# Sequence edits in a minibinder against a DUF3768 domain-containing protein

The target was a DUF3768 domain-containing protein from Alphaproteobacteria.

Target sequence: MDARSKEHVARIRELNDAFRRSFAGGMVLTTCGVEGLPEMVKAKALQLVAAFDQFDVGNDPRGEHDFGSFELCNRTFFWKIDYYDERCEFGSADPSDPRQTTRVLTLMLASEY

Starting binder sequence: GEVSYEILDYLEEYEVPDLLRKILKRYAKKGWKLKVRYIPLLGNPFAQFILEDKKGKKMIVSMLAEDVKPR

Computed backbone of the complex, before any changes:
Amino acid sequence: MDARSKEHVARIRELNDAFRRSFAGGMVLTTCGVEGLPEMVKAKALQLVAAFDQFDVGNDPRGEHDFGSFELCNRTFFWKIDYYDERCEFGSADPSDPRQTTRVLTLMLASEY
Amino acid sequence: GEVSYEILDYLEEYEVPDLLRKILKRYAKKGWKLKVRYIPLLGNPFAQFILEDKKGKKMIVSMLAEDVKPR
């Protein structure tokens, strides 16, 4: 039933990691709360998103590497990747296929989640 | 509210990804201001779409500069 699911999840994870590490191939949104912070803090927060590697079964049970949190300057930040279809009306039917998927990474404060 | 012609004019002049186009249209109807700047992020050139309301609240959308092209 789910043999393809493991391979499918691994492909999604690879695409998410590639996008997160470069911000290339998708859109990056920063929320109002994050944008209220000093420029150096915002730049560091984006660097921490790109370098994030603290995934485990507790915070990443599906293995997609599509969500994480970190601490910076006594604040908790969340980031997440959402998958949209090519017309951006619905979620992507197949996030493992970048030709029909637009990835959006959102960086936000935990209080905005 | 007043429509932001600044945003609508930008959309007439530039081709942007569909999701950004939808976001910009939504904020144009809300009367938000738009500033576009180009900066490097992680060593690559990005376009940043800075949306700001009358009270100074901001939201920023960033993407590779190559994904935004003049019409």
């Amino acid at each position: 039933m789910d043999a393809r699911s493991k391979e499918h999840v691994a492909r999604i994870r690879e695409l998410n990691d590639a996008f997160r590490r470069s911000f290339a191939g998708g859109m990056v949104l920063t929320t109002c709360g994050v944008e209220g912070l000093p420029e150096m803090v915002k730049a560091k927060a984006l660097q921490l998103v790109a370098a994030f590697d603290q995934f485990d079964v507790g915070n990443d049970p599906r293995g997609e590497h599509d969500f994480g949190s970190f601490e910076l300057c006594n604040r908790t930040f969340f980031w997440k990747i959402d998958y949209y279809d090519e017309r951006c009306e619905f979620g992507s039917a197949d996030p493992s296929d970048p030709r029909q998927t637009t990835r959006v990474l959102t960086l936000m404060l935990a209080s905005e989640y | 509210g007043e429509v932001s012609y600044e945003i609508l004019d930008y959309l007439e002049e530039y081709e942007v990804p569909d999701l950004l186009r939808k976001i910009l249209k939504r904020y144009a109807k809300k009367g938000w201001k738009l500033k576009v700047r180009y900066i490097p992020l992680l060593g690559n050139p990005f376009a940043q779409f800075i949306l700001e309301d009358k009270k100074g609240k901001k939201m920023i959308v960033s993407m590779l500069a190559e994904d935004v092209k003049p019409r």

All structures and effects on binding were computed rather than measured.

## K22→R/L64→P

Binder K22, in helix 2, hydrogen-bonded to the backbone of target R87, while binder L64, in strand 4, touched target A24. The double edit was expected to reduce affinity sharply, and no reliable complex was obtained. Proline lacks a backbone NH and may have distorted the strand, although the edits were not tested separately.

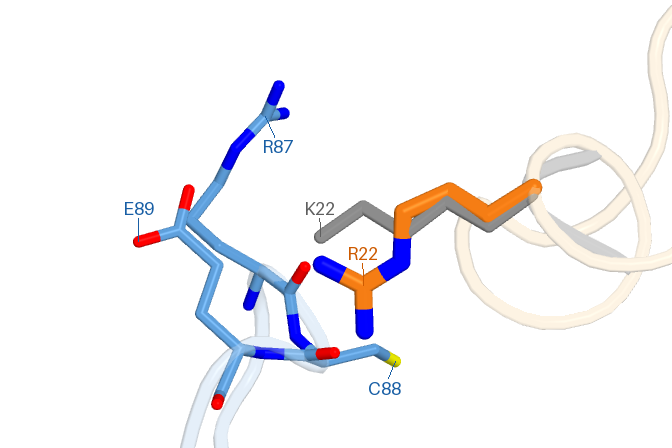
K22→R overlaid on the parent pose, with the old side chain gray, the new one orange and target R87, C88 and E89 blue. The close-ups each come from a single predicted structure, whose polar contacts are dashed; the text counts only contacts that most of the models share.

## R21→E

Binder R21, in helix 2, had no persistent contact with the target. Reversing its charge was expected to reduce affinity greatly. The mutant could not be placed with confidence, a result that direct contacts did not explain.

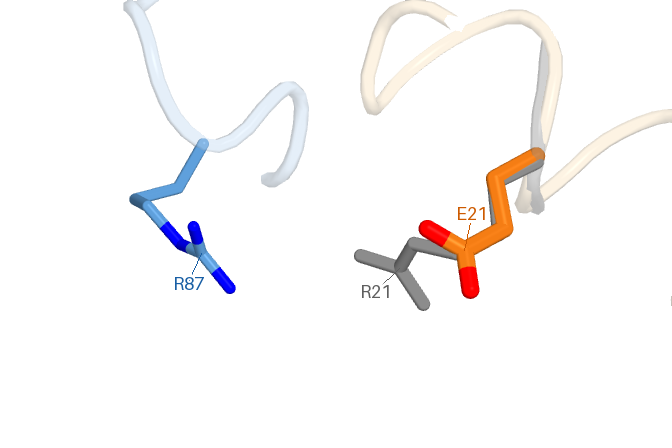
R21→E overlaid on the parent pose, with target R87.

## L19→F

Binder L19, in helix 2, rested against target M27, Y84 and C88. A large reduction in affinity was expected with phenylalanine. No dependable binding mode emerged, possibly because the rigid ring was too bulky for this site.

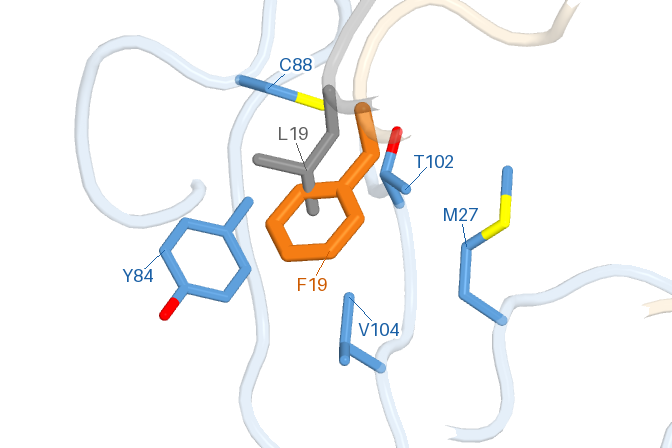
L19→F with target M27, Y84 and C88.

## L42→W

The binder's loop residue L42 touched target S22, F23 and A50. Tryptophan was expected to reduce affinity severely and left the binder's placement uncertain. Its fused rings may have exceeded the available space.

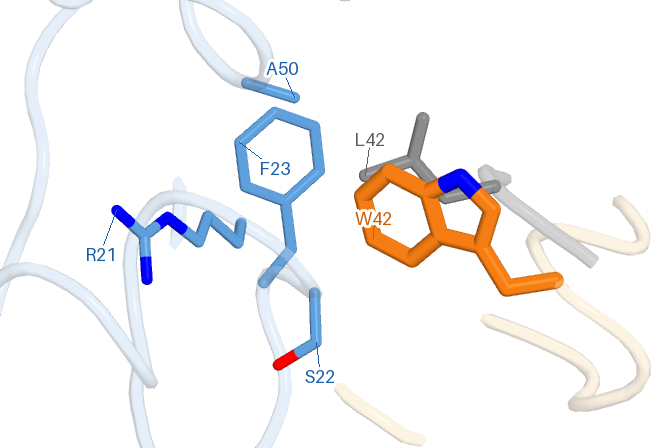
L42→W overlaid on the parent pose, with target S22, F23 and A50.

## D18→R

Binder D18, in helix 2, only grazed target E86, R87 and C88. Arginine was expected to enhance affinity, and this mutant became the parent sequence. The new side chain lay against target R87 despite their shared positive charge. Its longer reach, or the removal of an acid near target E86, may have outweighed the repulsion.

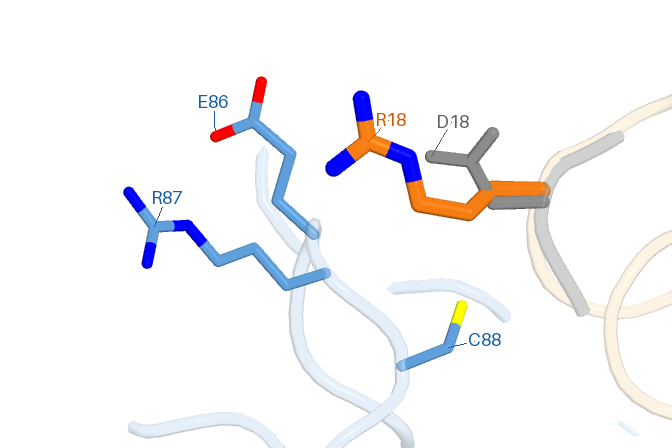
D18→R with target E86, R87 and C88.

## F46→M

In strand 3, binder F46 contacted target F23. The methionine mutant was expected to have much lower affinity and gave no trustworthy complex. A flexible, nonpolar chain may have given up the contact between rings without supplying anything in return.

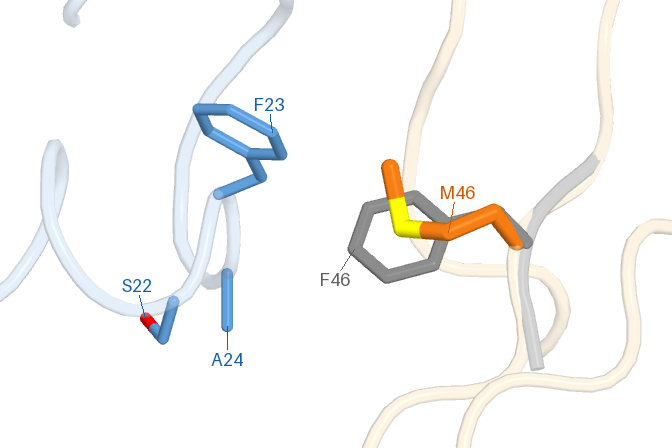
F46→M overlaid on the parent pose, with target S22, F23 and A24.

## L19→F in the R18 background

Binder L19, which adjoined target M27, Y84 and C88, was changed to phenylalanine with binder R18 now present. The edit was again expected to reduce affinity greatly. Placement was once more unreliable, suggesting that the neighboring arginine did not help accommodate the ring.

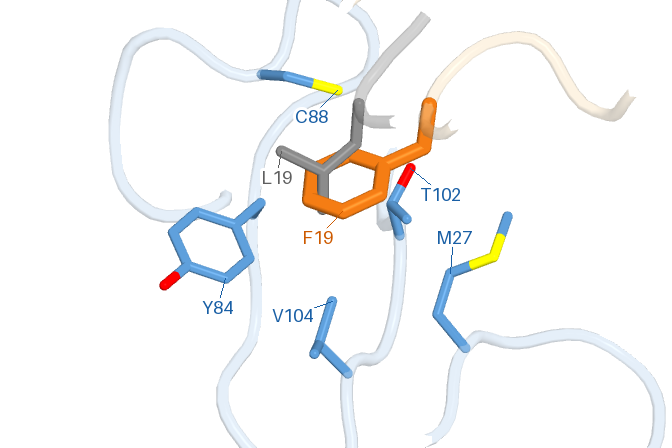
L19→F with target M27, Y84, C88, T102 and V104.

## L42→H/F46→Y

Binder L42 and F46 both touched target F23, and the leucine also reached target S22 and A50. Together, the edits were expected to reduce affinity substantially, and no binding mode could be assigned. Polar groups on two rigid rings may have fitted poorly around target F23, but neither edit could be blamed individually.

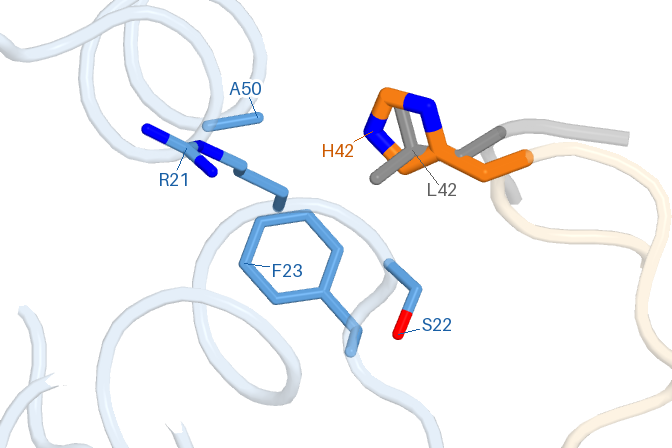
L42→H with target S22, F23 and A50.

## L19→S

Serine replaced binder L19, the leucine facing target M27, Y84 and C88. Enhanced affinity was expected, and the edit was carried forward. S19 kept contact with target M27 and C88 but not Y84, while binder I23 gained contact with target M27. Given the phenylalanine results, a small residue plausibly let helix 2 settle more favorably against the target.

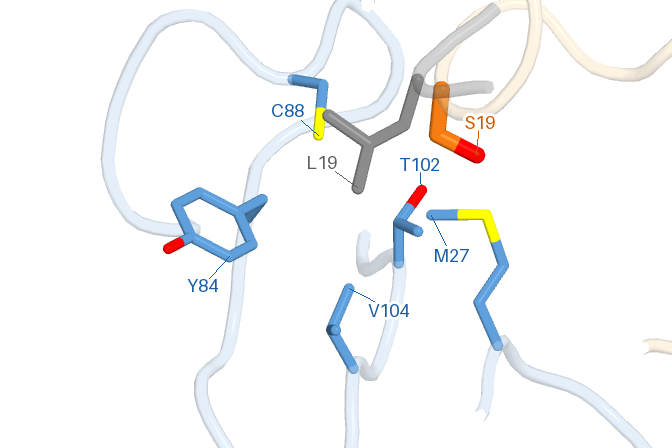
L19→S with target M27, Y84 and C88.

## K22→F/S62→W

In the parent sequence, binder K22 touched target C88 and hydrogen-bonded to its backbone, while binder S62, in strand 4, paired backbone to backbone with target V28. This combination was expected to reduce affinity markedly.

W62 kept the pairing, touched target V28 and L46, and hydrogen-bonded to target T30. F22 met target R87 instead of C88, and binder R18 gained a salt bridge to target E86. However, binder S19 lost target M27, and binder K57 lost target C32. The two bulky residues may have shifted the binder at a cost that the new contacts did not repay.

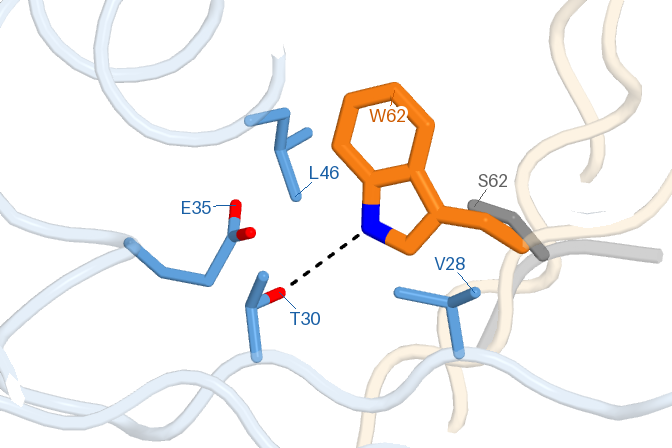
S62→W with target V28, T30, E35 and L46.

## S62→I

Binder S62, whose backbone bonded to that of target V28, was changed to isoleucine. Affinity was expected to fall steeply. The backbone bond survived and binder L41 reached target L46, but binder K22 and K57 lost target C88 and C32, respectively. In this background, the larger side chain may have tilted the binder away from those sites.

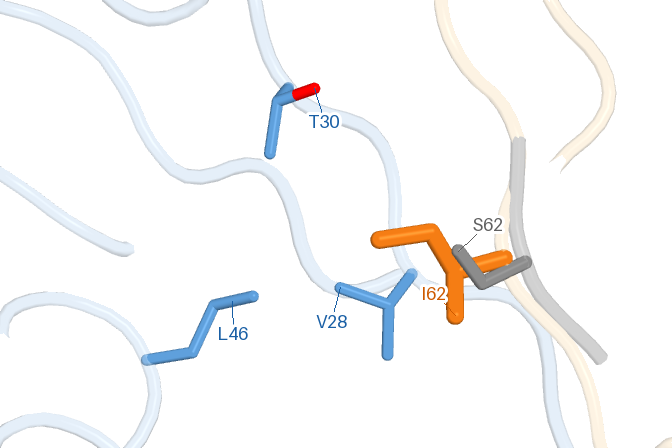
S62→I with target V28, T30 and L46.

## S62→T

Threonine was introduced at binder S62, the backbone partner of target V28. It was expected to leave affinity essentially unchanged, and the parent sequence was retained. The pairing persisted without new contacts, suggesting that an extra methyl group was tolerated but added little.

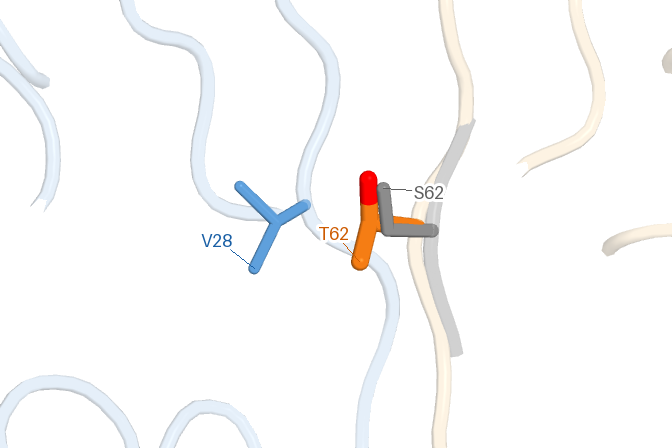
S62→T with target V28.

## M63→F

Binder M63, in strand 4, lay against target M27. Phenylalanine was expected to reduce affinity drastically, and the complex became poorly defined. Methionine's flexibility may have allowed a fit that a rigid ring could not reproduce.

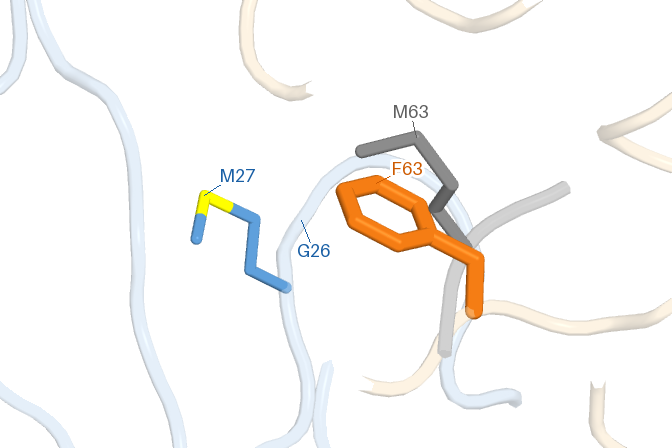
M63→F with target G26 and M27.

## I60→S

Binder I60, in strand 4, paired with the backbone of target T30 and touched target E35. The change to serine was expected to enhance affinity and entered the parent sequence. S60 preserved both interactions and added a hydrogen bond to target E35, although binder K22 lost its bond to target C88. A hydroxyl probably suited the nearby carboxylate better than a hydrocarbon did.

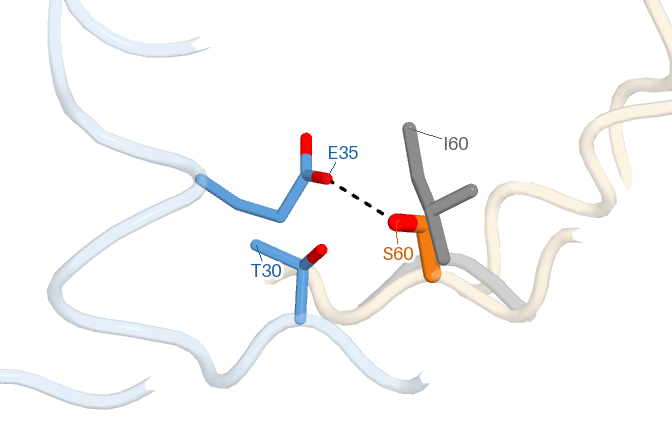
I60→S with target T30 and E35.

## F46→K/S62→I

Binder F46 contacted target F23, and binder S62 paired with the backbone of target V28. This mutant was expected to have enhanced affinity, and both edits were kept.

K46 still touched target F23 and added a hydrogen bond to the backbone of target S22. I62 kept the pairing and reached target L46. Binder K22 regained its bond to target C88 and binder I23 met target L29, whereas binder S19 and K22 lost contact with target C88 and E89, respectively.

Lysine offers both a nonpolar stem and a hydrogen-bonding tip, which may distinguish it from methionine. Because S62→I alone had been strongly unfavorable, its acceptance here probably depended on binder K46, S60 or both. Neither edit could be credited separately.

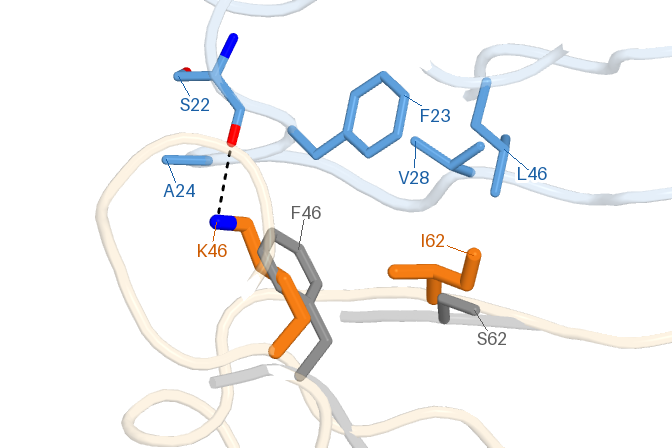
F46→K/S62→I with target S22, F23, V28 and L46.

## L42→F

Phenylalanine replaced binder L42, which touched target S22, F23 and A50. No appreciable change in affinity was expected, and the edit was not adopted. F42 kept those contacts and added target Q47, while binder I62 reached target F23. The site apparently accepted a single nonpolar ring without benefiting from it.

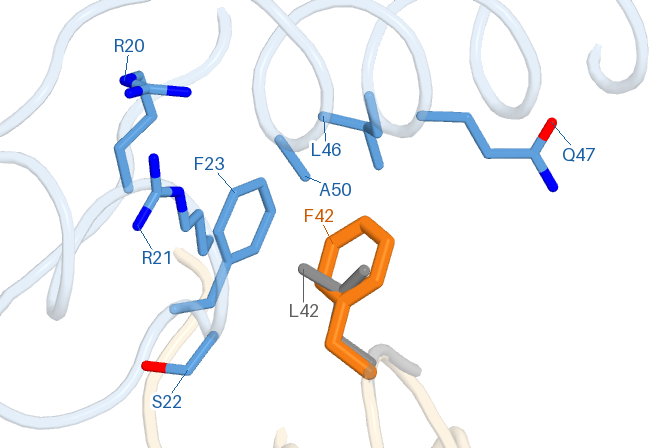
L42→F with target S22, F23, Q47 and A50.

## L20→D

Binder L20, in helix 2, made only marginal contact with target M27. Aspartate was expected to reduce affinity strongly. D20 touched target M27, and a few contacts formed elsewhere, but binder R18 lost target R87, and binder K22 and K46 lost their hydrogen bonds to the target backbone. A charge beside the nonpolar methionine may have unsettled the interface.

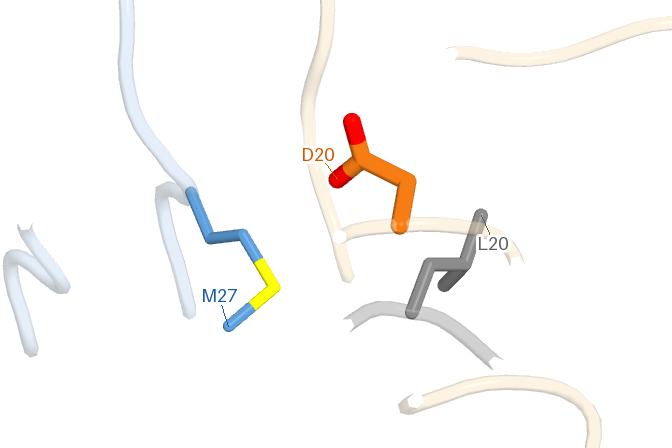
L20→D with target M27.

## Final design and target preferences

The best design carried D18→R/L19→S/F46→K/I60→S/S62→I, which together were expected to enhance affinity greatly over the starting binder.

Final binder sequence: GEVSYEILDYLEEYEVPRSLRKILKRYAKKGWKLKVRYIPLLGNPKAQFILEDKKGKKMSVIMLAEDVKPR

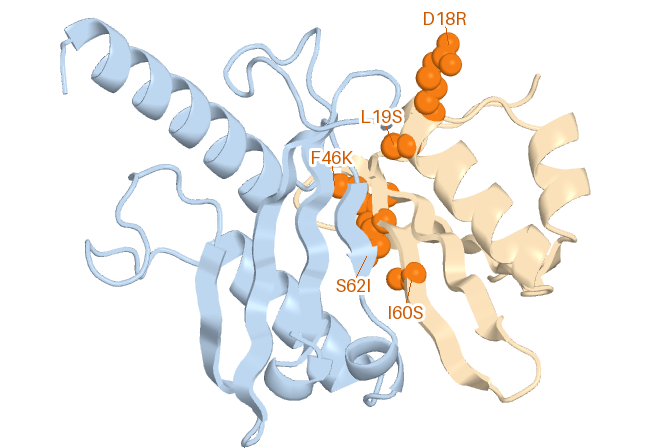
The final complex, with the target pale blue, the binder pale orange and side chains that differ from the start as orange spheres.

The predictions favored a binder that paired strand 4 with the target backbone, joining binder positions 60 and 62 to target T30 and V28. Nonpolar binder residues I23, M59, V61 and M63 covered the patch formed by target M27 and L29. At binder position 60, a small hydrogen-bond donor was preferred beside target E35. Isoleucine at binder position 62 was favored only alongside K46 and S60, while serine and threonine were comparable in an earlier background.

Around target F23, the predictions favored leucine or phenylalanine at binder position 42 and, together with I62, lysine at 46. In binder helix 2, they favored arginine at 18 and a small residue at 19, with the retained K22 bonding to the target loop at C88.

The predictions argued against phenylalanine at binder positions 19 and 63, tryptophan at 42, methionine at 46 and acidic residues at 20 and 21. K22→R/L64→P, L42→H/F46→Y and K22→F/S62→W were also disfavored, although each was assessed only as a pair.